User: The target is a STAS domain-containing protein from Chromobacteriaceae.

Target sequence: MALSIIAGHEQTIYQAAQWRAELDAALRSGEDILLDLSAIEEIDCAGAQVLLWLQREGARLERRVELLSPSRALGAFLLLMGMEDELAFTRGGGGDGS

Starting nanobody, numbered sequentially along the chain: EVQLVESGGGLVQPGGSLTLSCAASGFTVSDYDMAWYRQAPGKKRELVAGITDLGTDLYMDSVKGRFTISRDNAKNSVYLQMNSLRAEDTAVYYCARLANYRDMLLGRALSWGQGTLVTVSS

Computed backbone of the complex, before any changes:
């Protein structure tokens, strides 16, 4: 059983605290998490830190967390910051547009 | 006065489509987490899809790819587009206003609509 979550268009310092709280609540629900990242149009270091935290926290809780379909904006940000190897993306049900 | 009024339910064949609408008054939909729940006869009310004030969408796995939640701020309304309907989707569908994401996951709404019946049957 899994929750399918589609991240909003902007994931920056202005959204990070609430987004982390939402993802934390999802983790505590006990459900697996399928996080679709295809709609992200703007991201900064704060948004990227939420993703790193989610991956780490999911592993710590032995919970299935899948980061799916990174948008072009997310991909470009990770490349710019040299963070491409910090996040593990999986093949999702939402199609492959990478 | 806060009100949520659902519409768009009806009888539809398997594989068909329906659009549910939730017209809100007494508050601004973009300021709240909003969700659709459903309750089939003899079953517990369950979360179907949610949309947060940040624009994050949430779906139960069985409807992902078939259902789409959306918000129209100009009309102060929330919609559920339901495609590829199956018999198991038969239920009363409720629109809900939520204080936060945790309450959405727990089904603890601030406000509920009266529901609209969807019947999927040949």
């Amino acid at each position: 059983m899994a929750l399918s979550i589609i991240a909003g268009h902007e994931q920056t310092i202005y959204q990070a605290a609430q987004w982390r709280a939402e993802l934390d609540a999802a983790l505590r629900s006990g459900e697996d998490i399928l996080l679709d990242l295809s709609a992200i149009e703007e991201i900064d270091c704060a948004g990227a830190q939420v993703l790193l935290w989610l991956q780490r926290e999911g592993a710590r809780l032995e919970r299935r967390v899948e980061l799916l379909s990174p948008s072009r904006a997310l991909g470009a940000f990770l490349l710019l910051m040299g963070m491409e190897d910090e996040l593990a993306f999986t093949r999702g049900g939402g199609g492959d547009g990478s | 006065e806060v009100q949520l009024v659902e519409s768009g339910g009806g009888l539809v064949q398997p594989g068909g489509s329906l659009t549910l609408s939730c017209a809100a008054s007494g508050f601004t939909v973009s300021d709240y987490d909003m969700a659709w729940y459903r309750q089939a006869p003899g079953k517990k009310r369950e979360l179907v899809a949610g949309i947060t004030d940040l624009g994050t969408d949430l779906y139960m796995d069985s409807v992902k790819g078939r259902f789409t939640i959306s918000r129209d701020n100009a009309k102060n309304s929330v919609y559920l587009q339901m495609n590829s309907l199956r018999a198991e989707d038969t239920a009363v569908y409720y629109c809900a206003r939520l204080a936060n994401y945790r309450d959405m996951l727990l089904g603890r709404a601030l406000s509920w609509g009266q529901g609209t019946l969807v019947t999927v049957s040949s």

All structures and outcomes here are computed predictions, with no binding measurements behind them.

After the T56->Y and D57->S mutations, does binding go down?

Model: Yes, predicted binding goes down. In the binder's CDR2, T56 lightly touches target residues including I6, W19 and E22, while D57 packs against target I6 and shares a backbone hydrogen bond with it. The variant has no reliable pose. Tyrosine may crowd this spot, but neither mutation can be blamed alone.

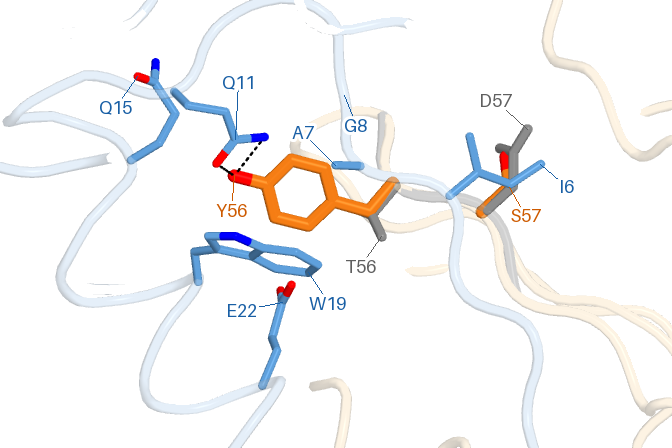
T56->Y and D57->S, with old side chains gray, new ones orange, and target residues including I6, W19 and E22 blue. Each close-up shows one of several predicted models, with close polar atoms joined by dashes; the text goes by what most predictions agree on, which may be fewer bonds.

User: Would the R102->W variant bind less well than the current lead?

Model: Yes, less well in the prediction, so the starting design stays. R102, in CDR3, only grazes target A25. With tryptophan the binder cannot be placed confidently, and that faint original contact does not explain why.

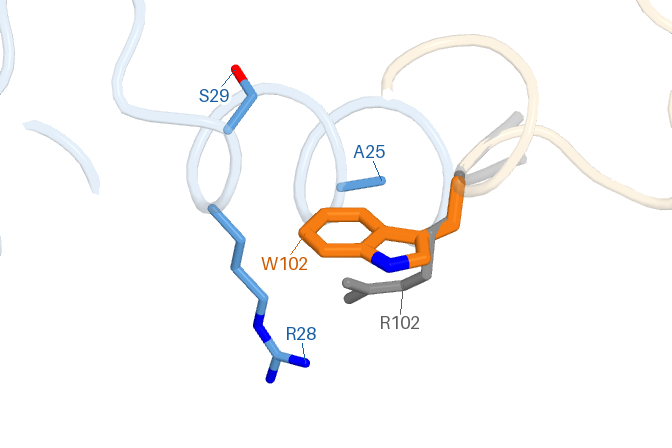
R102->W beside target A25, R28 and S29.

User: Good or bad for binding: L58->V?

Model: Neither, as modelled, so L58 stays. This CDR2 leucine rests against target L3. Valine meets both L3 and I5, while binder D61 and L105 gain contacts with target A2 and A26. Either hydrophobic side chain seems to suit this strand.

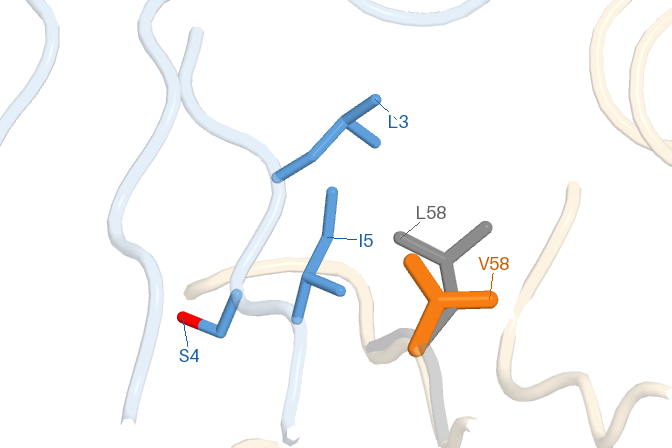
L58->V beside target L3, S4 and I5.

User: Does binding drop after the Y59->L mutation?

Model: Yes, it is predicted to drop. Y59, in CDR2, pairs its backbone with target S4 and lies against I6. Leucine leaves the pose uncertain. It could make the same backbone bond, so the aromatic ring may help support this arrangement.

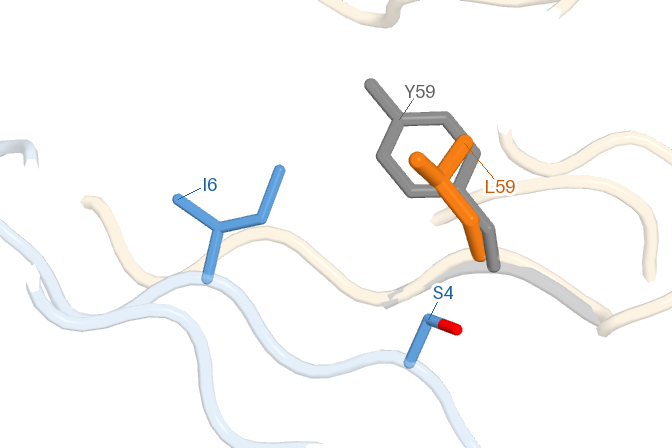
Y59->L beside target S4 and I6.

User: Would the D53->T variant bind less well than the current lead?

Model: No, it is expected to bind better, and it becomes the current lead. In CDR2, D53 hydrogen-bonds to Q18 on the target's helix but puts a negative charge near E22. Threonine keeps the bond without the charge. Binder T52 and T56 now hydrogen-bond to target E22, and binder L54 reaches target W19. Relieving repulsion probably lets the loop settle.

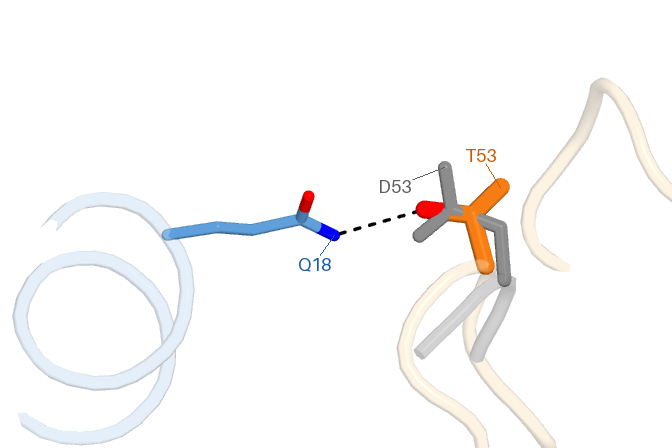
D53->T beside target Q18.

User: Good or bad for binding: G55->S with D57->L?

Model: Good, with a large predicted gain, and both are carried forward. Like glycine, S55 only brushes target I6 and G8. L57 keeps the backbone bond and packing with target I6, while binder D61 loses a backbone bond to target A2. Leucine plausibly suits the hydrophobic I6 better than aspartate does, though the two mutations' contributions cannot be separated.

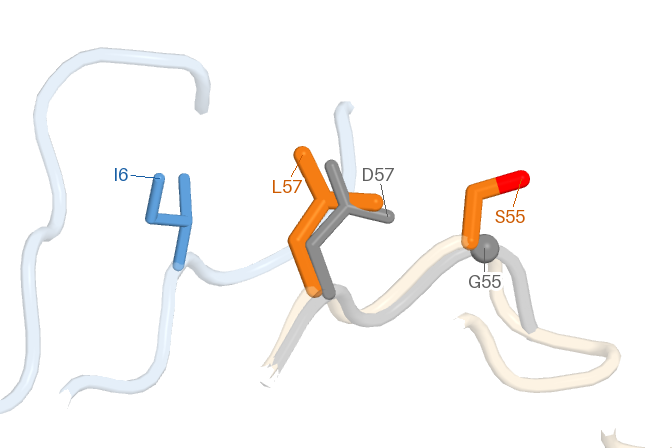
G55->S and D57->L beside target I6.

User: After L54->R and R102->E, does binding go down?

Model: Yes, computed binding falls sharply. L54, in CDR2, lies against target Q15, Q18 and W19. Arginine keeps Q18, hydrogen-bonds to Q11 and forms a salt bridge with E22, but binder T52 and T56 lose their bonds to that glutamate. Position 102 still just grazes target A25. The salt bridge may not repay the disruption, although the binder's new glutamate could also hurt.

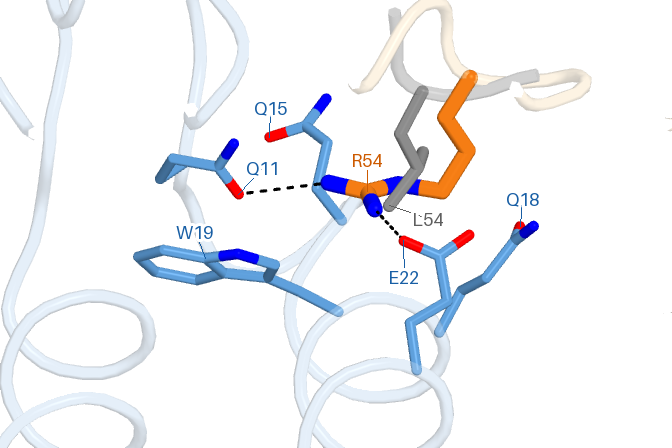
L54->R among target Q11, Q15, Q18, W19 and E22.

User: Would a variant with Y59->F and Y101->R bind less well than the current lead?

Model: Yes, far less well, by the prediction. Binder Y59 contacts target S4 and I6, and Y101, in CDR3, leans on target E22. No dependable pose emerges for the variant, and this pair alone cannot show which mutation is responsible.

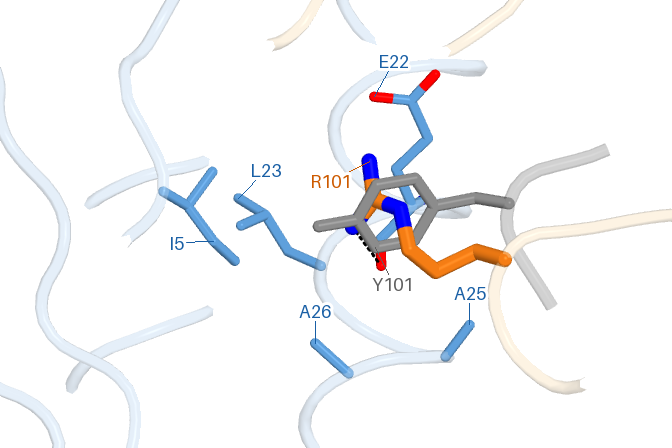
Y101->R near target I5, E22, A25 and A26.

User: Good or bad for binding: R102->A?

Model: Neither good nor bad in the model, so R102 stays. Both arginine and alanine only skim target A25, suggesting that the long, charged side chain contributes little.

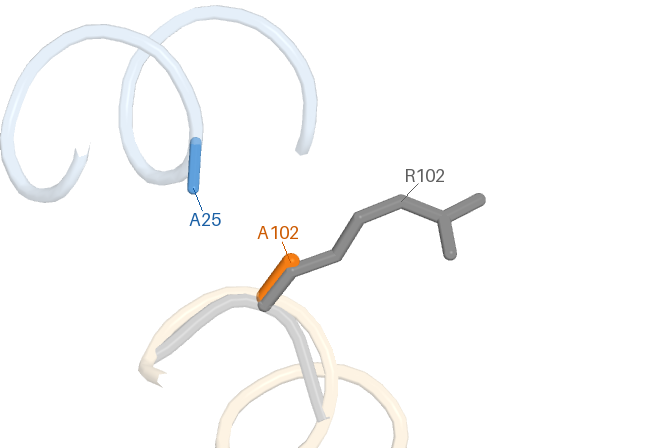
R102->A beside target A25.

User: Does binding fall after the Y101->H and L105->Q mutations?

Model: Yes, predicted binding falls. At binder position 101, histidine keeps the contact with target E22 and adds A21. Further along CDR3, glutamine meets target S29 where leucine covered A25, and binder M60 loses target L3. Making both positions more polar may weaken hydrophobic packing on the helix, but neither effect is isolated.

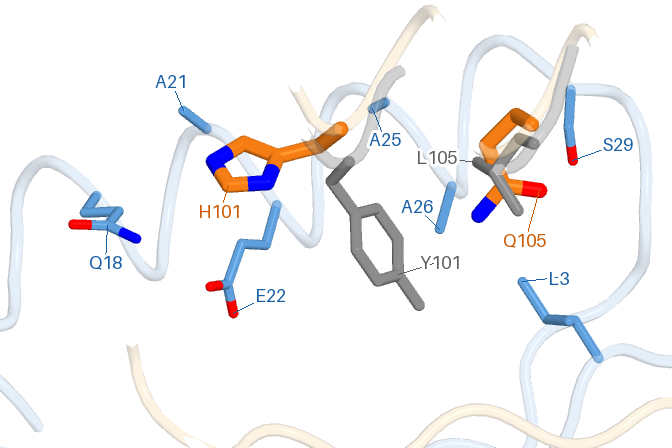
Y101->H and L105->Q near target A21, E22, A25 and S29.

User: Would the variant with S55->N and R102->I bind less well than the current lead?

Model: Yes, it is expected to bind much less well. Binder N55 touches target I6 and G8 as lightly as serine does, while I102 sits more closely against target A25 than arginine does. These contacts do not explain the loss.

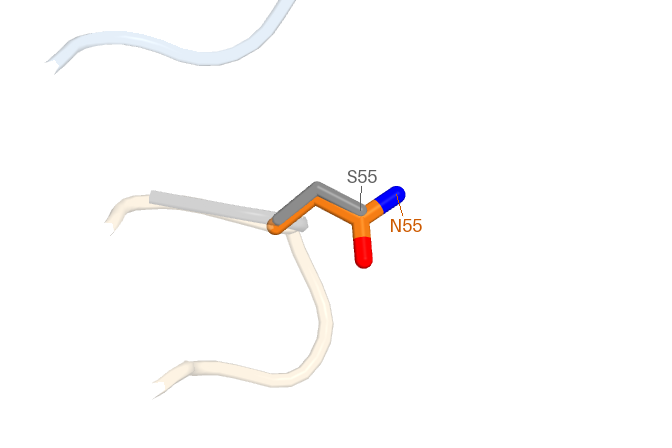
S55->N, with no target residue near enough to be drawn.

User: Good or bad for binding: Y59->F alone?

Model: Neither, as predicted binding stays about level, and Y59 is kept. Phenylalanine retains the backbone bond to target S4 but loses the packing on I6, while binder L105 gains target L3. The hydroxyl appears dispensable. This points to Y101->R as the likely problem in the earlier pair.

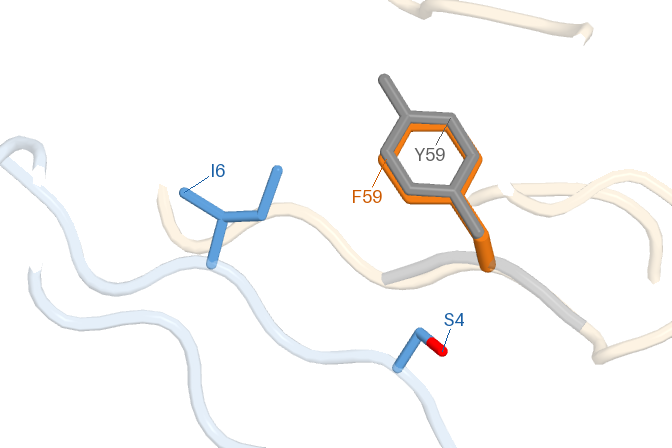
Y59->F beside target S4 and I6.

User: After the Y101->M mutation, does binding go down?

Model: No, predicted binding goes up instead, making this the current lead. Methionine keeps tyrosine's contact with target E22 and adds A25. Binder L58 and L105 also gain packing against target I5 and L3, respectively. A flexible, uncharged, hydrophobic chain may fit along this helix better than a ring or an arginine.

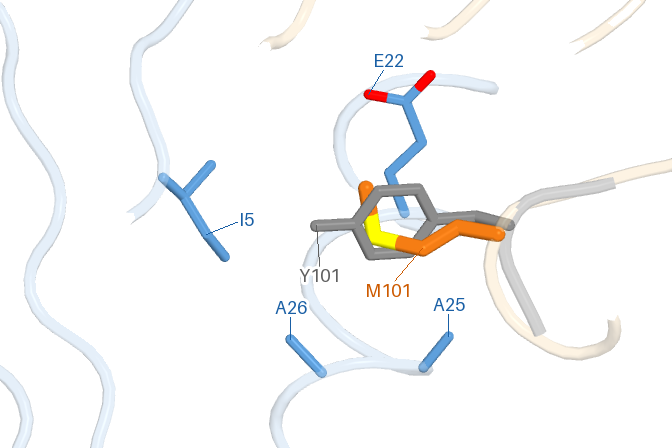
Y101->M near target I5, E22, A25 and A26.

User: Would a variant with T52->D and R102->W bind less well than the current lead?

Model: Yes, far less well in the model. Aspartate replaces binder T52's hydrogen bond to target E22 with a close like charge. Binder T56 loses its bond to E22 too, and binder L54 and M101 lose target W19 and A25. W102 now presses against target A25 and R28. Repulsion is a plausible cause, but tryptophan was unfavorable alone and may share the blame.

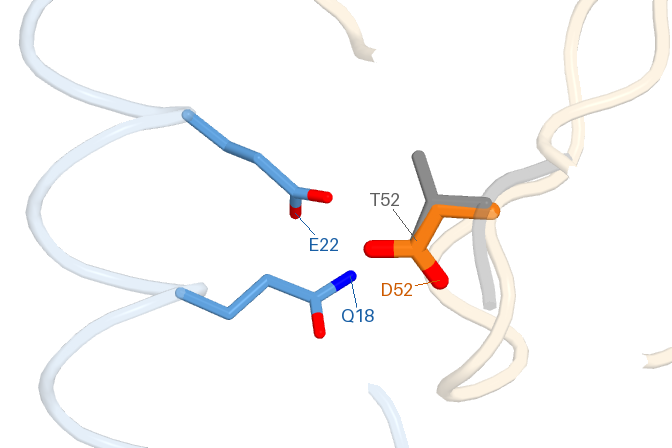
T52->D beside target Q18 and E22.

User: Good or bad for binding: L57->W with L58->T?

Model: Bad, according to the prediction. W57 preserves the backbone bond and packing with target I6. Position 58 shifts from target I5 to L3, and binder M101 loses target A25, though binder L105 gains target A26. Extra bulk at 57 or polarity at 58 could be disturbing the fit.

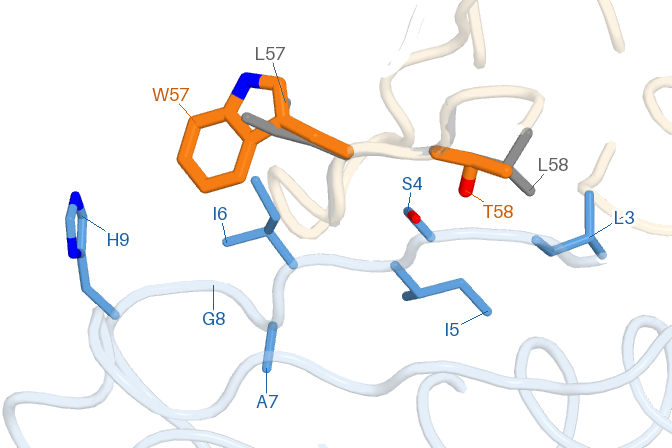
L57->W and L58->T along target L3 through H9.

User: Does binding go down after L57->M?

Model: No, computed binding stays about level, and L57 remains. Methionine makes the same backbone bond and packing with target I6, consistent with either medium-sized hydrophobic side chain serving here.

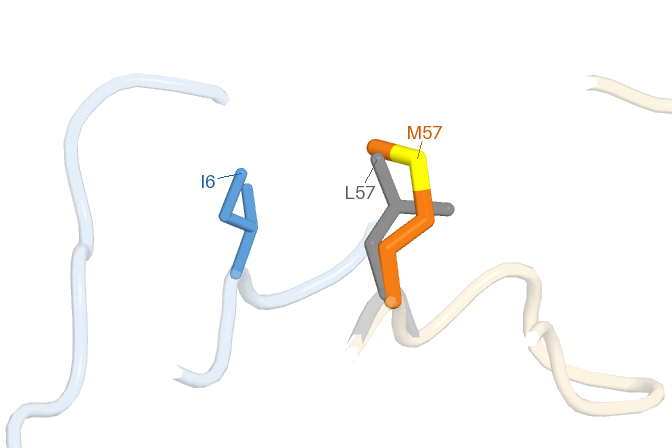
L57->M beside target I6.

User: Which variant comes out best overall?

Model: The one carrying D53->T, G55->S, D57->L and Y101->M, which is predicted to bind far better than the start and has a confidently modelled interface.

Its sequence: EVQLVESGGGLVQPGGSLTLSCAASGFTVSDYDMAWYRQAPGKKRELVAGITTLSTLLYMDSVKGRFTISRDNAKNSVYLQMNSLRAEDTAVYYCARLANMRDMLLGRALSWGQGTLVTVSS

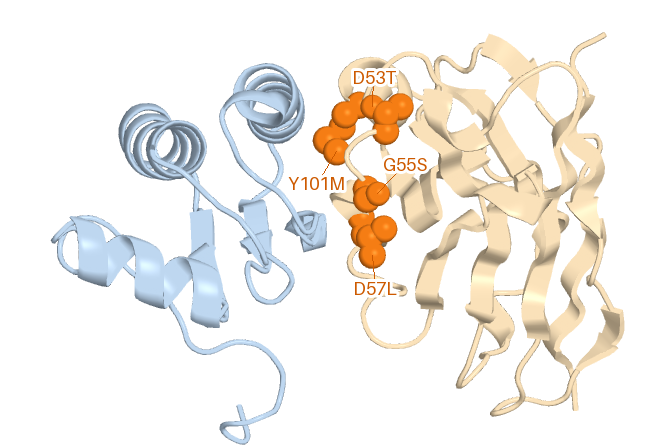
The final complex, with the target pale blue, the binder pale orange and side chains that differ from the start as orange spheres.

User: What does this target want from a binder?

Model: The predictions favor a CDR2 that engages both the target's helix and its strand. At the helix, they favor small, neutral hydrogen-bonding side chains: binder T52 and T56 for target E22, and binder T53 for target Q18. Binder L54 adds packing against target Q15, Q18 and W19.

Along the strand, binder positions 57 and 59 pair their backbones with target I6 and S4. Leucine or methionine suits 57, leucine or valine suits 58, and an aromatic ring suits 59. The binder's framework residues M60 and K64 add contacts with target L3 and S4.

In CDR3, the predictions favor methionine at 101 and retain leucine at 105, together covering target E22, A25 and L3. Position 102 can be arginine or alanine.

They argue against acidic side chains near target E22 and, in the binder, against leucine at 59, tryptophan at 102 and probably arginine at 101. Bulky rings at 56 or 57, arginine at 54, asparagine at 55 and polar residues at 58 or 105 also look unfavorable, though that evidence comes only from paired mutations.